The starting design was an antibody Fv that lay against a predicted transcriptional regulator from Eggerthellaceae, possibly just one domain of that protein. All structures and binding outcomes described here were computed, not measured.

Target sequence: MENTSLKSQVGSNIARLRTAAGIPQGSFALMVGVSRQYLIDIESGRANPTVDVLERIAGGLDIPIRALFEDF

Starting heavy chain (HC) and light chain (LC): VH: EVQLLESGGGLVQPGGSLRLSCAASGFTFSDYAMSWVRQAPGKGLEWVSAISLSGDSTYYADSVKGRFTISRDNSKNTLYLQMNSLRAEDTAVYYCVKGTFKGADISPAGLGSWGRGTTVTVSS VL: QSVLTQPPSVSEAPGQRVTIACSGSSSNIGANFVSWYQQLPGKAPTLLIYYAFLRPSGVSDRFSGSKSGTSASLAISGLQSEDEADYYCAAWDSSLSAWVFGGGTKVTVL

The predicted pose of the binder on its target:
């Protein structure tokens, strides 16, 4: 049994949804106004993004912000 | 207010050629991948071709490879499909389809807005 | 034969719930999300569901989607006469590098 942190779950969801949308990581970082390294850290669960950053990410994926917190 | 208007359909004999156009408005055309999808009379949907934002990458269904060429002119907000060596099985309504996601060269999660279609009939 | 398998038709009485199954494989639905399109008689298709379960703005919450393994499902609750249409599932197929569609399902309201 494994406990996954919320940051890791959200990061994994972002990576999966971005990849499914067909958007390269570098292009997506530019689109949502973060550095490429910060997006890497977000997607890997190493970063603790603000609500404002998560809103921009959800907007870039054309999804409601709550979708970032669901099990995929 | 996305608008996609296909034109260039018509009646053509087997072996002939047609060029379809799709005039786009209501969005930044160069930010989106585009596709053609067709529907034969009384049949289902069949994806035909896709083109990336810049036009550098193109993709084709096996049924049309070597005969059809997709292209775009971002300065004119227009998508094209050149159809050569037409066959009876190419008879269909052809839809212009905008990709869902800004900045995605291909949009695997879904095809977005669809035009009204233009009819191609290949018959002797 | 379509790559994805759907029943050719379903019917139910007004106000009831219908479900439409879509069966695929590991290279399409198993590897990628599914999308659903509604085609009203004589009209172009419109996007109904993307990412397997999300609705675009303007789509009624009576429509819901799900996916499990290599299969997906569209549900229509509170069935109404304006829901009479053809419904198509689609997915990217990673091995073909192509979009693949189901054969379509005609929904009839009794």
């Amino acid at each position: 049994m494994e406990n996954t942190s919320l940051k890791s779950q959200v990061g994994s969801n972002i990576a999966r949804l971005r990849t499914a949308a067909g958007i390269p990581q570098g292009s997506f970082a530019l689109m949502v106004g973060v550095s490429r390294q910060y997006l890497i850290d977000i997607e890997s669960g190493r970063a603790n993004p603000t609500v404002d950053v998560l809103e921009r990410i959800a907007g870039g994926l054309d999804i409601p912000i709550r979708a970032l917190f669901e099990d995929f | 207010e996305v608008q996609l208007l296909e034109s260039g359909g018509g009646l053509v004999q087997p072996g002939g050629s047609l060029r379809l156009s799709c005039a786009a408005s209501g969005f930044t055309f160069s930010d989106y991948a585009m596709s053609w999808v067709r529907q034969a009379p009384g049949k289902g949907l069949e994806w035909v071709s896709a083109i990336s934002l810049s036009g550098d990458s193109t993709y084709y269904a096996d049924s049309v490879k070597g005969r059809f060429t997709i292209s775009r002119d971002n300065s004119k907000n227009t998508l094209y499909l050149q159809m050569n060596s037409l066959r009876a099985e190419d008879t269909a309504v052809y839809y212009c389809v905008k990709g869902t996601f800004k900045g995605a060269d291909i949009s695997p999660a879904g095809l977005g807005s669809w035009g009204r279609g233009t009819t191609v009939t290949v018959s002797s | 034969q379509s790559v994805l398998t759907q029943p050719p038709s379903v019917s139910e009485a007004p106000g009831q719930r219908v479900t439409i199954a879509c069966s695929g494989s590991s290279s399409n639905i198993g590897a990628n999300f599914v999308s659903w399109y509604q085609q009203l008689p004589g009209k172009a298709p419109t996007l109904l569901i993307y990412y397997a379960f999300l609705r675009p703005s303007g789509v009624s919450d009576r429509f819901s989607g799900s996916k499990s393994g290599t299969s997906a499902s569209l549900a229509i609750s509170g069935l109404q006469s304006e829901d009479e249409a053809d419904y198509y599932c689609a997915a990217w197929d990673s091995s073909l590098s192509a979009w693949v569609f189901g054969g379509g399902t005609k929904v009839t309201v009794l």

Numbering is sequential along each chain, and residues without an HC or LC label belong to the target.

CDR-H3 wrapped around a helix end and the turn after it. HC Phe101 rested on Ala21 and Leu61, HC Ala104 on Gly22, and HC Pro108 on Ala20 and Ala21, while HC Ala109 made a backbone-to-backbone hydrogen bond with Ala20. Alongside, LC Phe33, Tyr51, Phe53 and Leu54 together covered Leu17, Ala20, Ile63, Glu70 and Phe72. LC Tyr50 and Tyr51 hydrogen-bonded to the backbones of Asp62 and Leu17, respectively.

The first round tried HC F101D, replacing the ring that lay on Ala21 and Leu61. Checked in silico, it looked like a downgrade, and the starting design remained the parent sequence. The variant could not be placed reliably on the target. A short carboxylate probably suited this nonpolar patch poorly, being costly to strip of water.

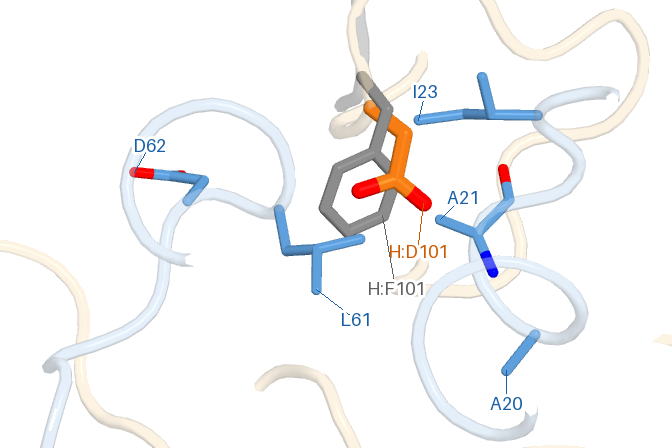
HC F101D overlaid on the parent's pose near Ala21, Ile23, Leu61 and Asp62, with the old side chain gray, the new one orange and target residues blue. The close-ups each come from a single predicted structure, whose polar contacts are dashed; a bond that most other predictions lack is treated as absent in the text.

Round two made LC P56Q, at a CDR-L2 proline with no consistent target contact. The model indicated impaired binding, and the substitution was dropped. No dependable pose emerged, and the contacts did not explain the loss, though proline may have helped hold the loop's shape.

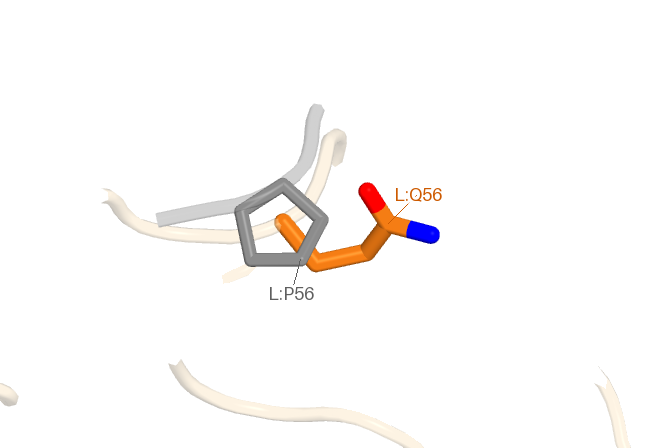
LC P56Q overlaid on the parent's pose, with no target residue near enough to draw.

Round three put HC F101L at the position touching Ala21 and Leu61. Swapped into the parent sequence, it was predicted to weaken binding and was not kept. Its placement was uncertain. Leucine is also hydrophobic, so the site seemed to need something more, perhaps the reach or flat face of the ring.

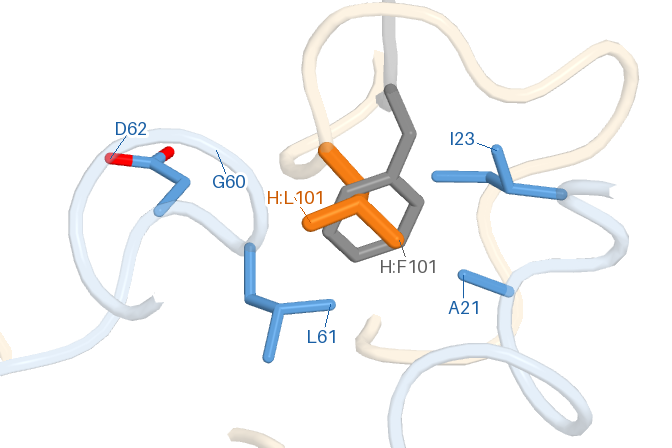
HC F101L with Ala21, Ile23, Leu61 and Asp62.

Round four tested HC G103W, where the glycine had only grazed Pro24. The prediction was that binding would be greatly improved, and this became the parent sequence. The indole lay against Ser27, Leu30 and Met31. In addition, HC Phe101 reached Ile23, HC Lys102 met Met31, and HC Asp105 formed a backbone-to-backbone hydrogen bond with Gly22. The large ring probably helped by burying a mostly nonpolar helix face that glycine had left uncovered.

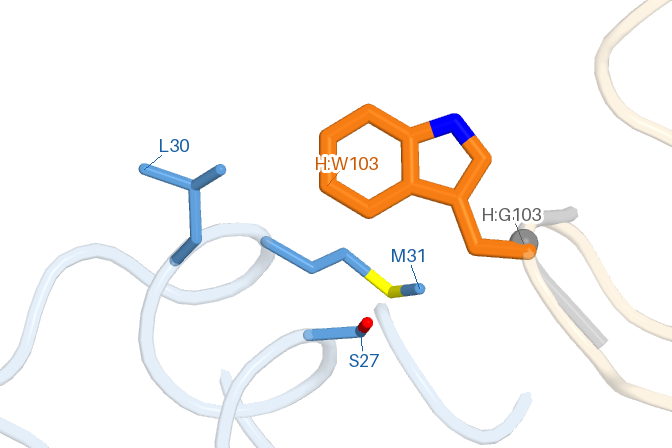
HC G103W with Ser27, Leu30 and Met31.

Round five brought LC L54N to a leucine that now touched both Ile63 and Ala67. In silico, it lowered affinity sharply, and the leucine stayed. The model gave no trustworthy arrangement for the complex. Asparagine is close to leucine in size, so the likely trouble was a polar amide against two aliphatic side chains.

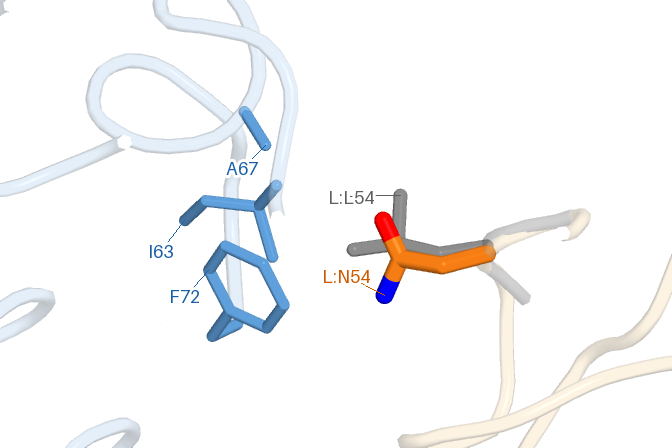
LC L54N overlaid on the parent's pose beside Ile63, Ala67 and Phe72.

In round six, HC A104F replaced the methyl group that sat against Gly22. This was predicted to make a much looser binder than the parent sequence, and it was discarded. The variant found no convincing fit. With the loop running so close to the target's turn, there was probably no room for a phenyl ring.

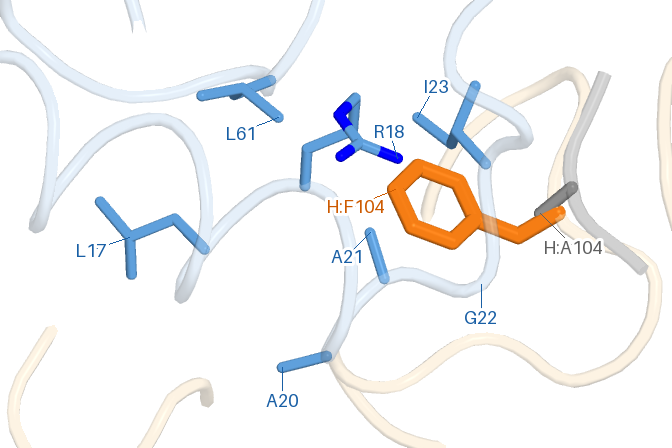
HC A104F overlaid on the parent's pose near Ala21, Gly22 and Ile23.

Round seven introduced HC T100K at a threonine that had made no lasting contact. On computation it looked like an upgrade, and it joined HC G103W in the parent sequence. The lysine formed a salt bridge with Asp62, although the HC Asp105 hydrogen bond to Gly22 and the LC Phe53 contact with Glu70 were lost. A long, positive side chain apparently reached a charge that threonine could not use, and that seemed to outweigh the losses.

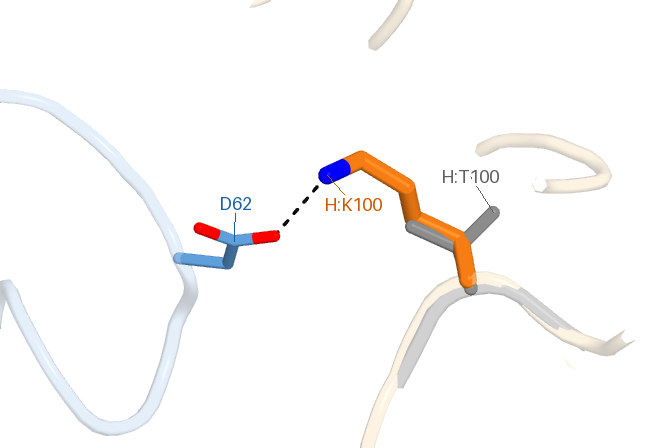
HC T100K with Asp62.

Round eight tried HC F101Q, again removing the ring from Ala21 and Leu61. The modelled result was severely impaired binding, so phenylalanine was retained. No reliable pose was found. Glutamine is neutral and longer than aspartate, which suggested that charge and shortness were not the whole problem in round one, and that the patch preferred a broad nonpolar surface.

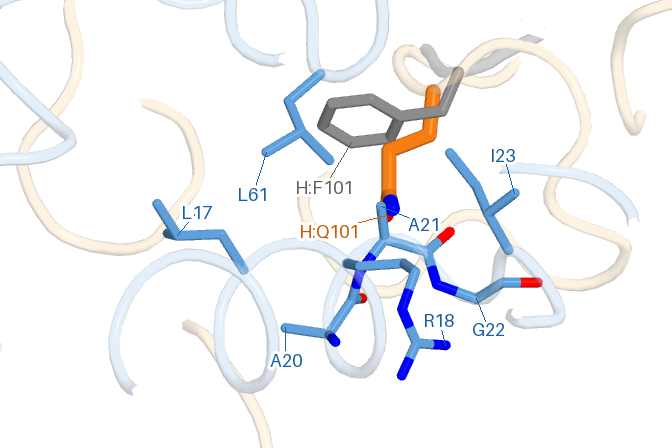
HC F101Q overlaid on the parent's pose near Ala21, Ile23 and Leu61.

Round nine made HC P108R, at a proline then resting on Ala20. Placed in the parent sequence, it badly weakened predicted binding and was set aside. The binder's position became ambiguous. Arginine probably brought too much bulk and charge to a small nonpolar spot, while freeing the backbone next to the HC Ala109 hydrogen bond.

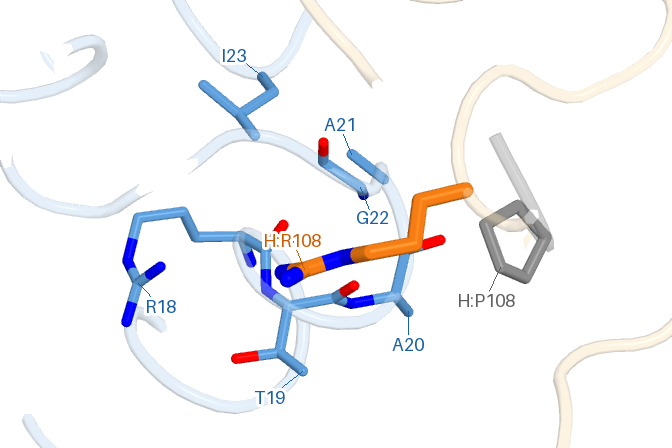
HC P108R overlaid on the parent's pose near Thr19, Ala20 and Ala21.

Round ten repeated HC F101L over Ala21 and Leu61, now with HC Trp103 and Lys100 present. Binding was expected to be heavily compromised, and the parent sequence stood. Once more the pose was unresolved. The added contacts on either side did not appear to make the aromatic ring dispensable.

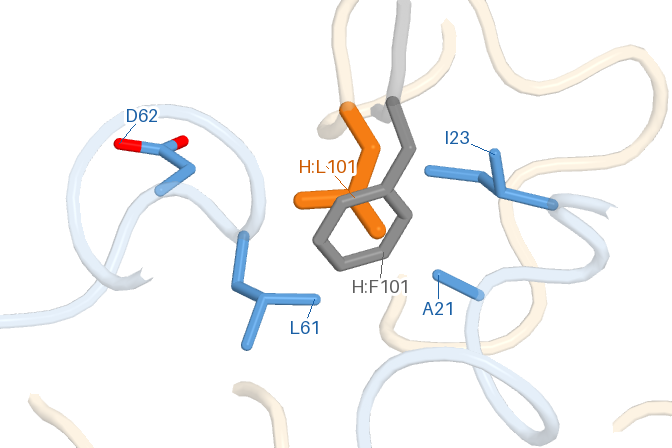
HC F101L with Ala21, Ile23, Leu61 and Asp62.

Round eleven tested HC K100R on the lysine paired with Asp62. In silico, affinity was about the same, and lysine was kept. Arginine made the same salt bridge, suggesting that a positive charge on a long side chain mattered more than the shape of its tip.

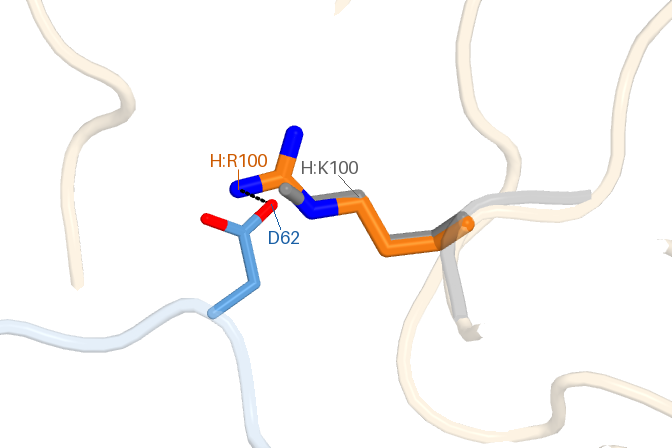
HC K100R with Asp62.

In round twelve, HC S107D replaced a serine that lightly brushed Ala20 and Ala21. The model made this a far looser binder, and it was not carried forward. The aspartate only skimmed Ala21. So small a change in contacts hardly explained the drop, but a carboxylate may have been unwelcome near the carbonyl oxygens exposed at the helix's C-terminal end.

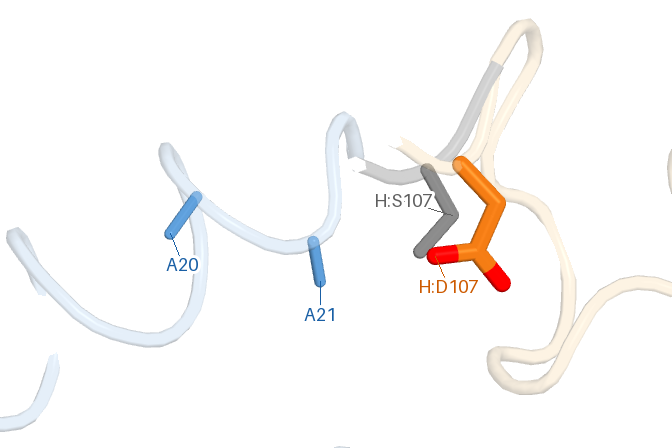
HC S107D with Ala20 and Ala21.

Round thirteen tried HC P108L at the proline on Ala20. Checked computationally, it looked like a major downgrade, and proline stayed. No well-defined complex came out. Since a nonpolar replacement fared poorly just as a charged one had, proline's compactness or its restraint on the backbone was probably what counted.

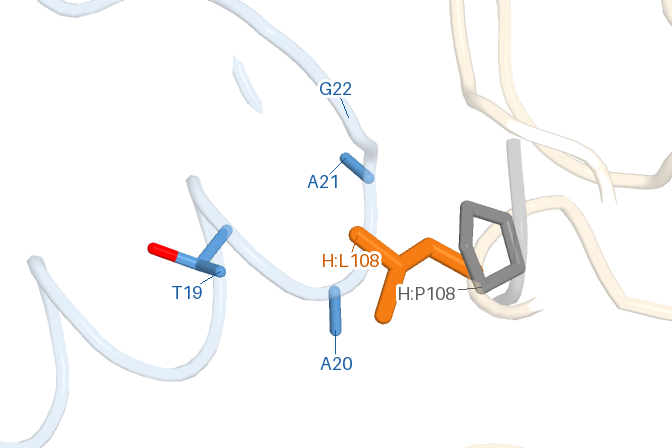
HC P108L with Thr19, Ala20, Ala21 and Gly22.

Round fourteen made HC A104L, at the alanine facing Gly22. The model returned strongly impaired binding, leaving the parent sequence unchanged. This variant also lacked a credible pose. Like phenylalanine, leucine was presumably too large for the gap, however hydrophobic it was.

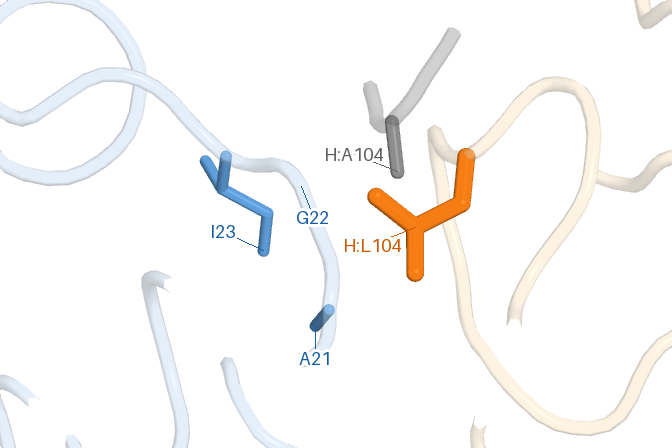
HC A104L with Ala21, Gly22 and Ile23.

Round fifteen tested HC A104G at the same contact with Gly22. Introduced into the parent sequence, it boosted predicted binding and was carried forward. The glycine itself made only glancing contact with Ala21, Gly22 and Ile23, but its neighbors gained. HC Asp105 recovered its backbone hydrogen bond with Gly22, and HC Ser107 settled against Ala21 and hydrogen-bonded to the Ala20 backbone. Losing the methyl, or gaining flexibility, probably let the loop seat more snugly, consistent with the results for both larger residues.

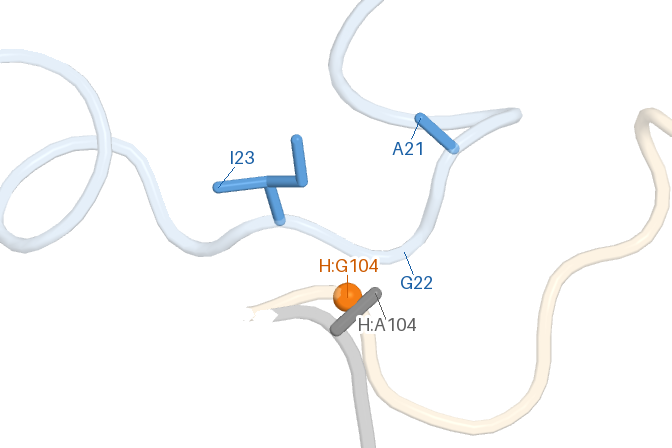
HC A104G with Ala21, Gly22 and Ile23.

Round sixteen made LC Y50W, at a framework tyrosine that hydrogen-bonded to the Asp62 backbone and leaned on Ile63. The prediction was that binding would be compromised, and tyrosine was retained. Tryptophan touched Leu17 and Ile63 but gave up the hydrogen bond. New contacts appeared from HC Phe101 to Ile23, LC Tyr51 to Ala20 and LC Leu54 to Leu17. However, LC Phe33 lost Leu17 and Phe72, and LC Tyr51 lost its hydrogen bond to Leu17. The bulkier ring seemed to rearrange a well-fitted cluster, with the new packing failing to repay what was lost.

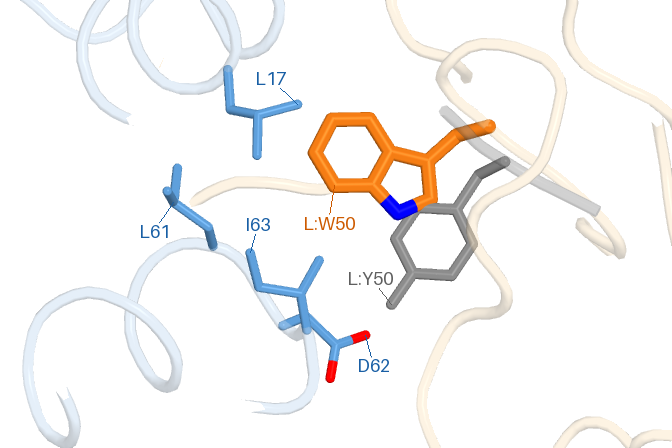
LC Y50W with Leu17, Leu61, Asp62 and Ile63.

The best design overall was the one from round fifteen, carrying HC T100K+G103W+A104G. It was predicted to bind far better than the starting design, with moderate confidence in the modelled interface.

Final sequence: VH: EVQLLESGGGLVQPGGSLRLSCAASGFTFSDYAMSWVRQAPGKGLEWVSAISLSGDSTYYADSVKGRFTISRDNSKNTLYLQMNSLRAEDTAVYYCVKGKFKWGDISPAGLGSWGRGTTVTVSS VL: QSVLTQPPSVSEAPGQRVTIACSGSSSNIGANFVSWYQQLPGKAPTLLIYYAFLRPSGVSDRFSGSKSGTSASLAISGLQSEDEADYYCAAWDSSLSAWVFGGGTKVTVL

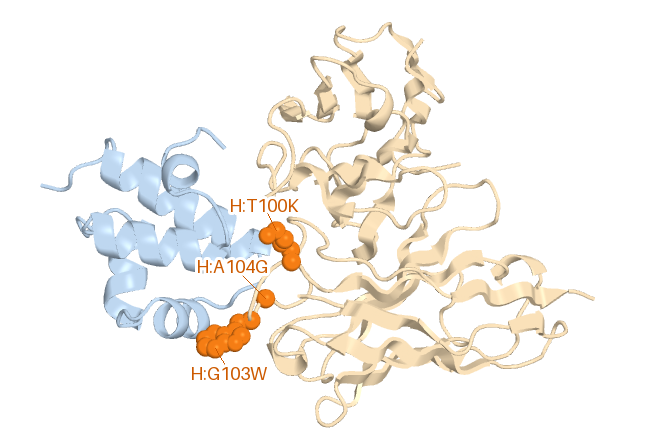
The whole final complex, with the target pale blue, the binder pale orange and the side chains that differ from the start as orange spheres.

The predictions favored a CDR-H3 that combined large side chains on nonpolar patches with small ones along the target's backbone. That meant phenylalanine at HC 101 over Ala21 and Leu61, tryptophan at HC 103 over Ser27, Leu30 and Met31, and lysine or arginine at HC 100 to pair with Asp62. Around Ala20 to Gly22, they favored glycine at HC 104, serine at HC 107 and proline at HC 108, in a loop that hydrogen-bonded to the target's backbone through HC Asp105, Ser107 and Ala109.

On the light chain, they favored leucine at LC 54 against Ile63 and Ala67, tyrosine at LC 50 for its bond to the Asp62 backbone, and proline at LC 56. LC Phe33, Tyr51 and Phe53 also carried the interface around Leu17 and Phe72, but were never varied. Nor were LC Arg55 and Lys67, which ended up near the like charges of Arg66 and Arg16, respectively.

The predictions argued against polar residues at HC 101 or LC 54, leucine in place of the HC 101 ring, and bulk at HC 104. They also disfavored aspartate at HC 107, replacing either tested proline, and trading the LC Tyr50 hydroxyl for a larger ring.